Engineer: The target is a DUF3892 domain-containing protein from Oenococcus, and the binder is a nanobody directed at its strands and neighboring loops.

Target: MSKWADYLIYAVHYADEPYRKHIAEVHAHKDSGEKVDAEVYSFSKDKVVHDIENANPKITFCTIYHRDGKWYQGEQVIVEMINWEQFIKTERDGTKTDNLGNLPTY

Starting nanobody: QVQLQESGGGLVQPGGSLRLSCAASGFTISTAIMSWVRQAPGEGREWVSSITPVGTVAYYADSVKGRFTIARDNVKNTLYLLMDSLKSDDTAVYYCARLTIYNEYTSWGQGTQVTVSS

Structure prediction before any mutation:
């Protein structure tokens, strides 16, 4: 089975509740390529941005979604820069927001 | 050797409550996705609830949402299912299971019978 990404983000912590425009932190499983339990990490937004933009070899992140007892691959996480600020997103949309879709919050 | 042992099942009236326990050995439950799955007589297995390792995010089947609570005690290495407002449709054998992020069940308990009867 091909892994979906190096890290699989399943939950987000917003810095600015209730507005939900800026993510402070995410929870992710590390995917080692095995079918055994994944390791779990807590990453700041800045760490995610750094890993996507600067890691060598490249580090990949995707979202994952849970439905009816099963996990599904979501979208690849990208960095969009707008007016010298960096945002994490699953789709470029030109907004000054972090947006990883509708993931559980903590 | 990974082992999961459920307890806490029994006979209860509709509207009643039960707490199921699942003692784990051979691994640390805080590092795994843990699930409850039930099987009613003559039916297939039905997923009930899962809890993620870190962050305590929990998921529930629509049929139990708002009535059941999954919880984990990392000190006791024990998974719980707190069941409230029980209905006759909740009658089943309840299994504790370990699940991978790629939807593979790697370990199962022996099950505990829950019977809801008026």
């Amino acid at each position: 089975m091909s892994k979906w990404a190096d890290y699989l983000i399943y939950a987000v912590h917003y810095a600015d509740e209730p507005y939900r425009k800026h993510i402070a932190e995410v929870h992710a499983h590390k995917d080692s390529g095995e079918k055994v339990d994944a390791e779990v990490y807590s990453f700041s937004k800045d760490k995610v941005v750094h890993d996507i933009e600067n890691a060598n070899p490249k580090i990949t992140f995707c979202t994952i979604y849970h439905r009816d007892g099963k996990w599904y691959q979501g979208e690849q996480v990208i960095v969009e820069m707008i007016n010298w600020e960096q945002f994490i997103k699953t789709e470029r949309d030109g907004t000054k927001t972090d947006n990883l879709g509708n993931l559980p919050t903590y | 050797q990974v082992q999961l042992q459920e307890s806490g099942g029994g006979l209860v009236q509709p509207g009643g409550s039960l707490r199921l326990s699942c003692a784990a050995s051979g691994f640390t439950i805080s590092t795994a996705i843990m699930s409850w799955v039930r099987q009613a007589p003559g039916e297939g297995r039905e997923w009930v609830s899962s809890i993620t390792p870190v962050g305590t995010v929990a998921y529930y089947a629509d049929s139990v949402k708002g009535r059941f609570t999954i919880a984990r005690d990392n000190v006791k290495n024990t998974l719980y299912l707190l069941m409230d407002s029980l209905k006759s449709d909740d009658t089943a054998v309840y299994y504790c299971a370990r699940l991978t992020i790629y939807n593979e069940y790697t370990s199962w308990g022996q099950g505990t019978q829950v019977t809801v009867s008026s």

What does the site look like?

Analyst: Target Tyr10, His29, His66 and Trp71 offer rings to pack against, with charged residues such as Asp31 and Lys35 in the loops. The binder's Ile33, Thr52, Tyr59, Ile101 and Asn103, drawn from all three CDRs, meet at target Trp71. Numbering is sequential along each chain, without an antibody scheme. Every binding outcome here is computed from predicted structures, with nothing measured. Each mutant is compared with the baseline, the best design so far.

Engineer: What happens with T100D, Y102H and N103W in CDR3?

Analyst: Predicted binding is greatly reduced. No reliable pose emerges, so the cause is uncertain. The replacements put at risk Tyr102's hydrogen bonds to target Asp31 and the Trp4 backbone, and Asn103's to the target Trp71 backbone.

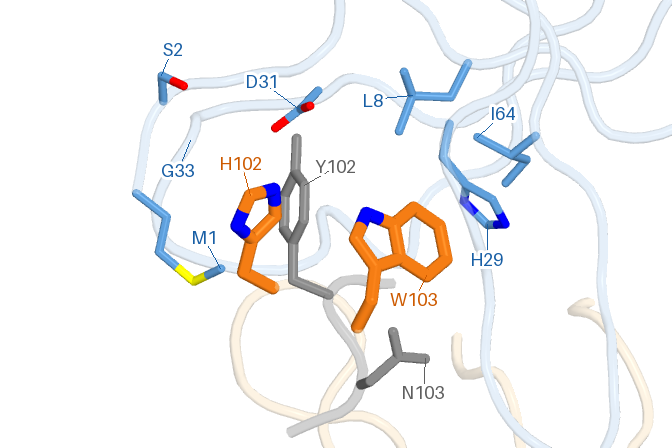
Y102H and N103W near target His29, Asp31 and Ile64, with old side chains gray, new ones orange and target residues blue. These views use one predicted model apiece and draw its polar contacts as dashes; the description keeps to bonds found in a majority of the models.

Engineer: And L99F with Y102R?

Analyst: Predicted binding is essentially unchanged, so the baseline stays. Phe99 rests against target Trp71, and Arg102 forms a salt bridge with target Asp31. Lost contacts with target Trp4 and Leu8 may offset those gains.

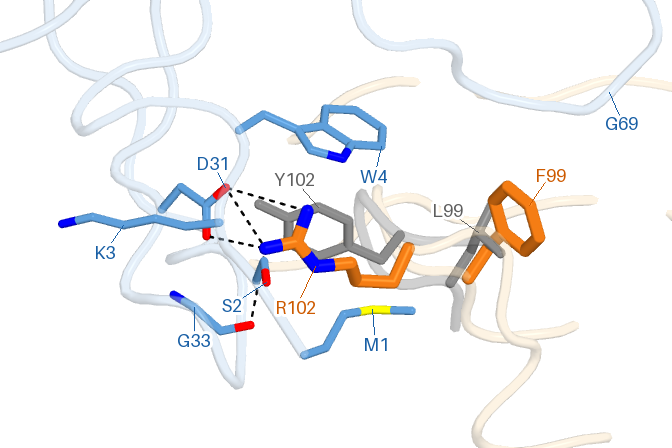
Y102R and L99F with target Trp4, Asp31, Gly33 and Gly69.

Engineer: How about Y59S, N103V and E104Q?

Analyst: This mutant ranks far lower, and its placement is uncertain. In the baseline, Tyr59 in CDR2 lies against target His66, Trp71 and Pro104. Serine is probably too small to cover that surface, while valine lacks Asn103's hydrogen-bonding amide.

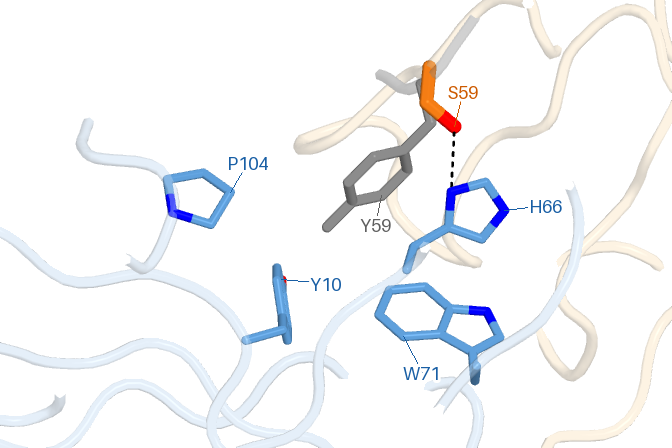
Y59S with target Tyr10, His66, Trp71 and Pro104.

Engineer: What do V57L and E104W do?

Analyst: They are predicted to destabilize the complex. Leu57 touches target Tyr10 and Pro104 as valine does, and binder position 104 makes no lasting contact either way. Binder Tyr59 loses target Pro104, perhaps because the larger leucine crowds it.

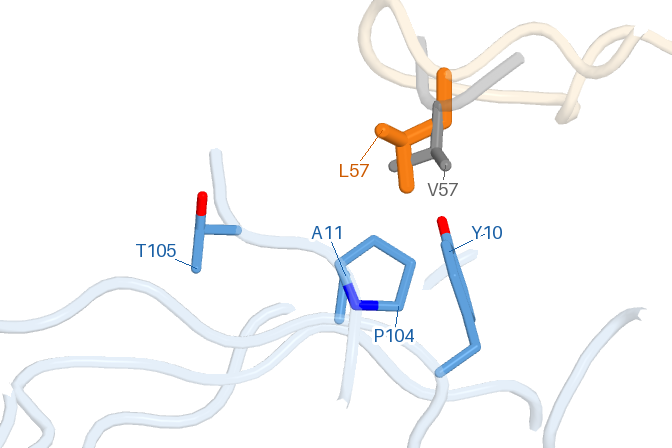
V57L beside target Tyr10 and Pro104.

Engineer: What about T31R, T100N and N103D?

Analyst: The calculation disfavors them, without settling on a dependable pose. Thr31 in CDR1 only grazes the target, whereas Thr100 and Asn103 contact target Val36, Lys70 and Trp71. That makes the CDR3 replacements plausible causes, though neither is isolated.

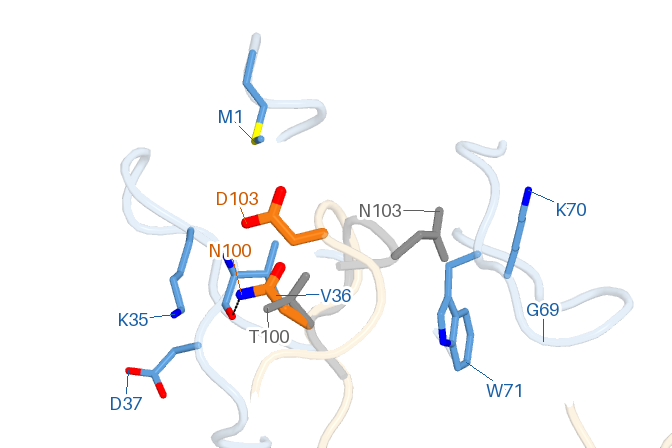
N103D and T100N with target Val36, Lys70 and Trp71.

Engineer: And L99K with Y102N?

Analyst: Predicted binding is reduced. Lys99 gains a hydrogen bond to the target Gly69 backbone, but Asn102 touches only target Met1, giving up tyrosine's contacts with Trp4 and Asp31. Binder Ile101 also loses target Leu8, and the new bond apparently cannot compensate.

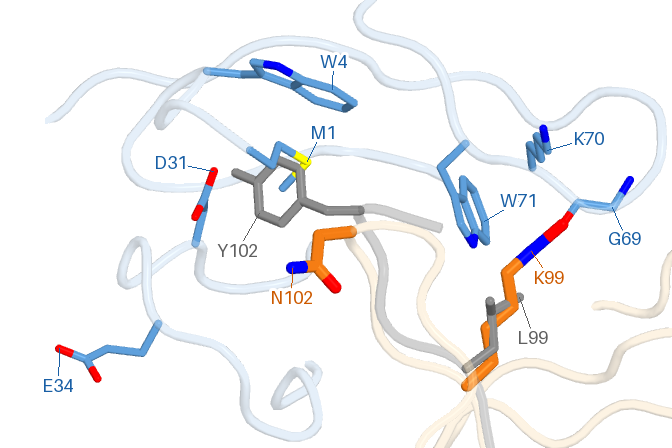
Y102N and L99K with target Met1, Trp4, Asp31 and Gly69.

Engineer: How about V54L, A58R and L99E?

Analyst: Predicted binding is improved, and this mutant becomes the baseline. Leu54 keeps the contact with target Val40, while the backbone hydrogen bond to target Tyr10 passes from binder position 54 to Pro53. Binder Thr56 gains packing against target Tyr10 and Tyr106, although Tyr102 loses its packing against target Trp4. Arg58 and Glu99 make little or no contact, so CDR2 may be settling better, but no single replacement can take the credit.

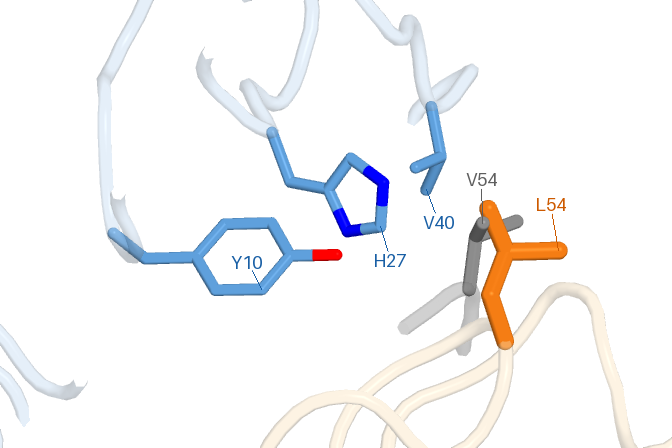
V54L with target Tyr10, His27 and Val40.

Engineer: From that baseline, what do Y59N and T100G do?

Analyst: They are predicted to impair binding severely. Asn59 hydrogen-bonds to target His66 but gives up the ring's broad packing. Gly100 loses target Lys35, as does binder Glu104, which forms a salt bridge with it in this baseline. Glycine may also loosen CDR3.

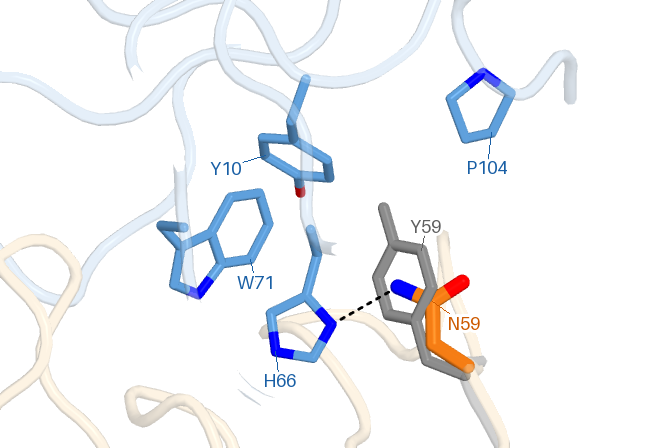
Y59N with target His66, Trp71 and Pro104.

Engineer: And P53V, L54V and E104D?

Analyst: That combination ranks lower. Both valines keep the local packing, but position 53 loses its backbone hydrogen bond to target Tyr10. Asp104 fails to hold the salt bridge with target Lys35, plausibly because aspartate is shorter than glutamate.

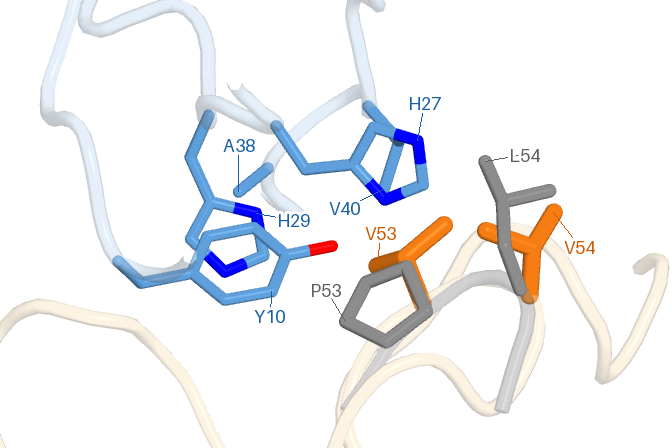
P53V and L54V with target Tyr10, His29 and Val40.

Engineer: What about T56D and V57D in CDR2?

Analyst: Predicted binding is reduced. Asp56 loses threonine's hydrogen bond to target His27 and its packing against Tyr10, His27 and Tyr106. Asp57 still touches target Pro104, but adjacent negative charges may be poorly suited to this ring-rich surface.

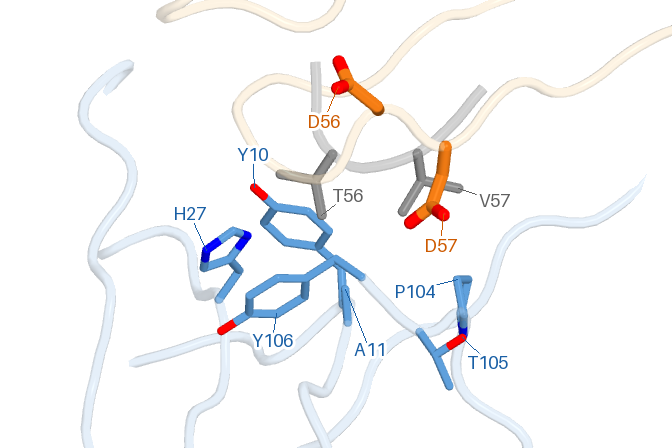
T56D and V57D with target Tyr10, His27, Pro104 and Tyr106.

Engineer: How does Y59S fare with T100Q?

Analyst: The pair is disfavored by the calculation. Ser59 trades aromatic packing for a hydrogen bond to target His66, Gln100 only brushes target Lys35 and Val36, and binder Glu104 loses its salt bridge. New contacts with target Lys3 and Trp4 seem insufficient to compensate.

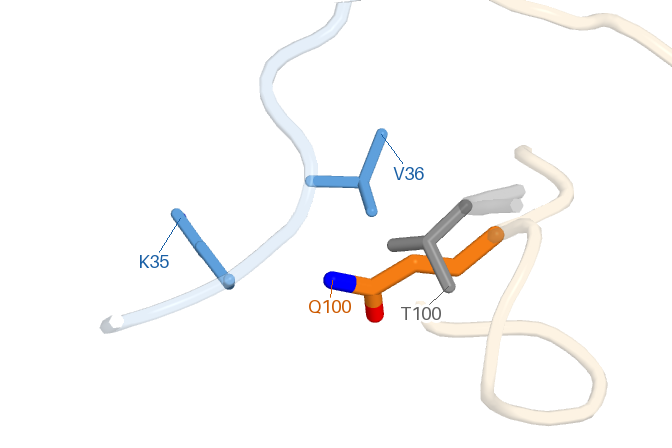
T100Q beside target Lys35 and Val36.

Engineer: And Y102F with N103V?

Analyst: The mutant ranks about level and is not carried forward. Phe102 lies against target Trp4 and Asp31 without tyrosine's hydrogen bonds, and Val103 loses target Lys70 and Trp71. Gains elsewhere, including a hydrogen bond from binder Glu99 to target His66, may balance this.

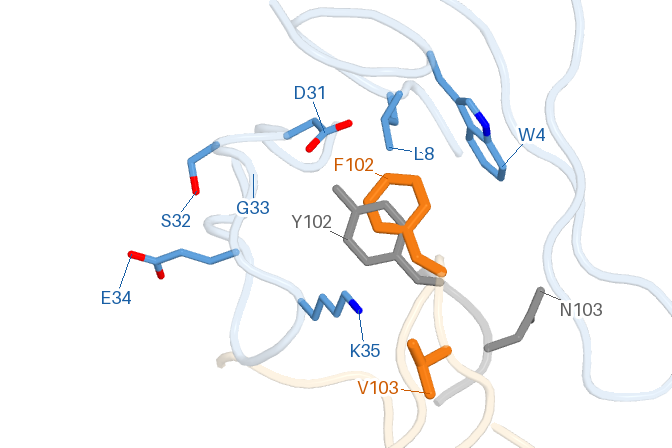
Y102F and N103V with target Trp4, Asp31 and Gly33.

Engineer: What do T31R, I33V and Y102N do?

Analyst: They leave predicted binding about the same, and the baseline stays. Arg31 remains peripheral, Val33 draws back from target His29 and Trp71, and Asn102 keeps only target Met1. Binder Glu99 and Tyr105 gain hydrogen bonds, but Glu104 loses its salt bridge, so the contacts do not fully explain the tolerance.

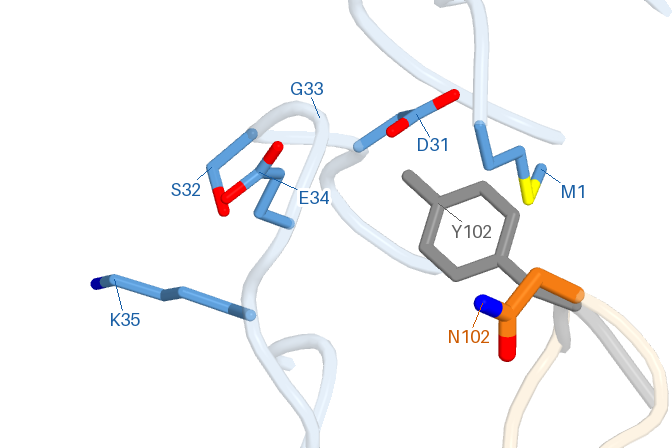
Y102N with target Met1, Asp31, Gly33 and Glu34.

Engineer: How about S50G, Y59S and Y102F?

Analyst: They are predicted to destabilize the complex greatly. Gly50 loses a marginal contact, Ser59 scarcely reaches target His66, and Phe102 only skims target Asp31 and Lys35. Since Y102F is tolerated in another combination, losing the Tyr59 ring is the likelier cause, though glycine could contribute.

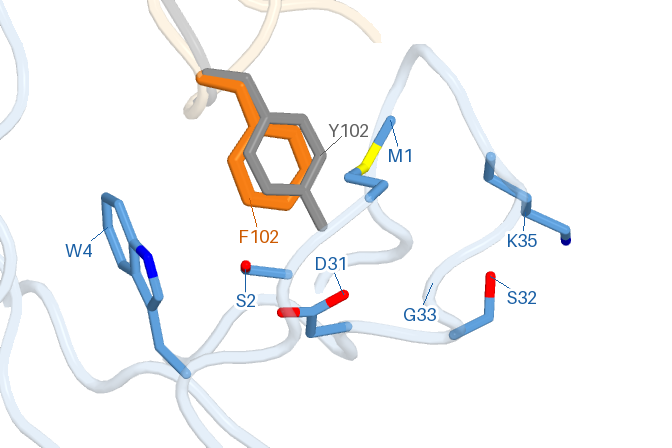
Y102F with target Met1, Asp31, Gly33 and Lys35.

Engineer: And I33Y, T100Q and N103E?

Analyst: This mutant ranks lower. Tyr33 keeps the packing and adds a hydrogen bond to target His29, but Gln100 loses target Lys35 and Glu103 loses target Lys70 and Trp71. Binder Thr52, Pro53 and Thr56 also shed contacts, suggesting that the bulky tyrosine may displace CDR2.

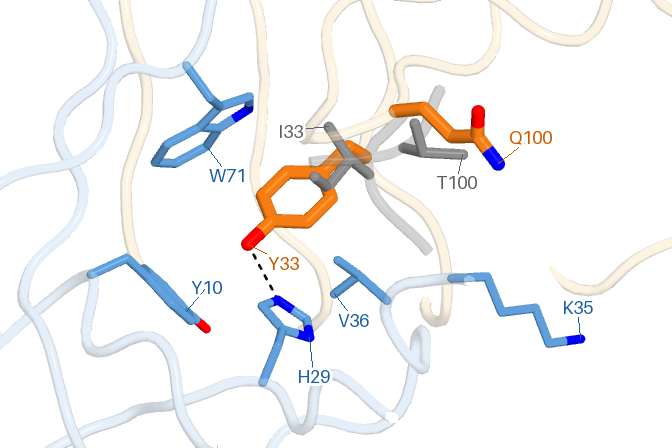
I33Y and T100Q with target His29, Lys35 and Trp71.

Engineer: What happens with L54S and R98N?

Analyst: Predicted binding is reduced. Ser54 hardly reaches target Val40, which leucine covers, and Asn98 loses arginine's salt bridge with target Asp37. Other CDR2 contacts with target Tyr10 and Trp71 go too, so lost packing and lost charge pairing could both matter.

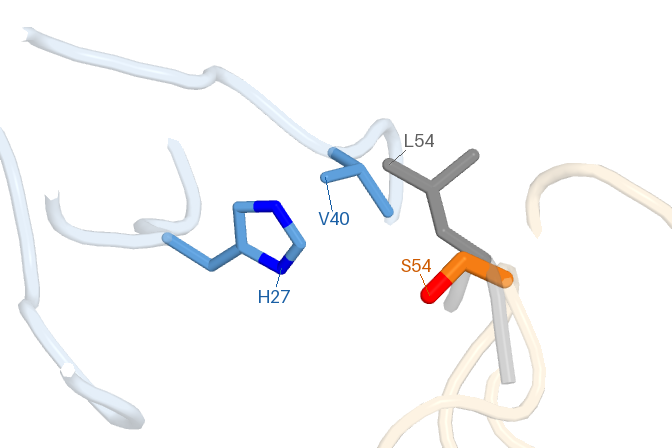
L54S beside target His27 and Val40.

Engineer: What about S50T and T52D?

Analyst: Predicted binding is greatly improved, and both replacements join the baseline. Asp52 stays against target Tyr10 and adds a hydrogen bond to it, while giving up threonine's contact with target Trp71. Thr50, like serine, only grazes target His66. Binder Leu54 gains target His27, although Pro53 loses its backbone bond and Thr56 some packing. A carboxylate is a good acceptor for a tyrosine hydroxyl, which may explain the gain, but the two replacements are not separated.

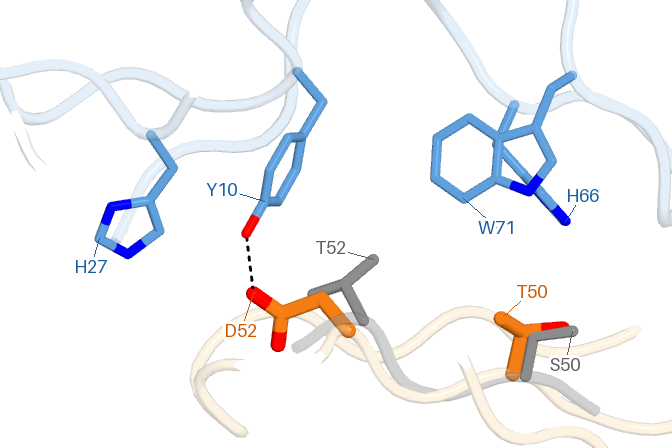
T52D and S50T with target Tyr10, His27, His66 and Trp71.

Engineer: Which design ranks highest overall?

Analyst: The one carrying S50T, T52D, V54L, A58R and L99E. It ranks far above the start, and its interface is predicted with confidence.

Final nanobody: QVQLQESGGGLVQPGGSLRLSCAASGFTISTAIMSWVRQAPGEGREWVSTIDPLGTVRYYADSVKGRFTIARDNVKNTLYLLMDSLKSDDTAVYYCARETIYNEYTSWGQGTQVTVSS

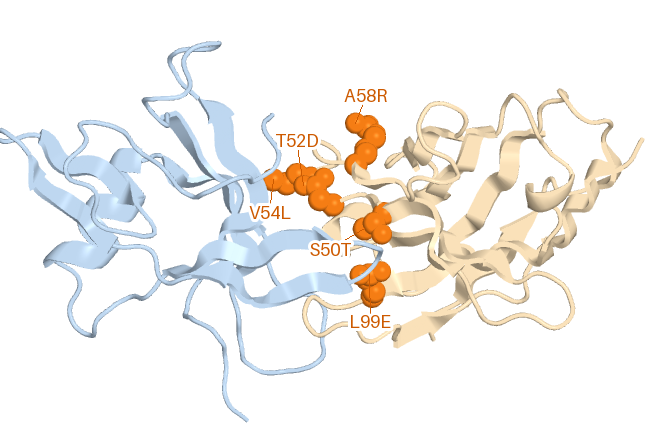
The whole final complex, with the target pale blue, the binder pale orange and side chains that differ from the start as orange spheres.

Engineer: So what does this target want from a binder?

Analyst: The predictions favor nonpolar and aromatic cover across its strands. Binder Tyr59 spans target His66, Trp71 and Pro104, with framework Trp47 also against His66. Binder Ile33, Pro53 and Ile101 surround target His29, and Leu54 covers target His27 and Val40.

They also favor well-placed polar partners: Asp52, accompanied by Thr50, for target Tyr10, Thr56 for target His27, Arg98 for target Asp37, and Glu104 for target Lys35. Binder Tyr102 and Asn103 hydrogen-bond to target Asp31 and the Trp71 backbone respectively, though both are replaceable in some combinations.

The clearest thing to avoid is a small polar residue at binder position 59, since every mutant carrying one ranks lower. The predictions also disfavor paired aspartates at 56 and 57, and combinations that replace Thr100 or shorten Leu54, Arg98 or Glu104. Because the replacements come in groups, each of these preferences remains an inference.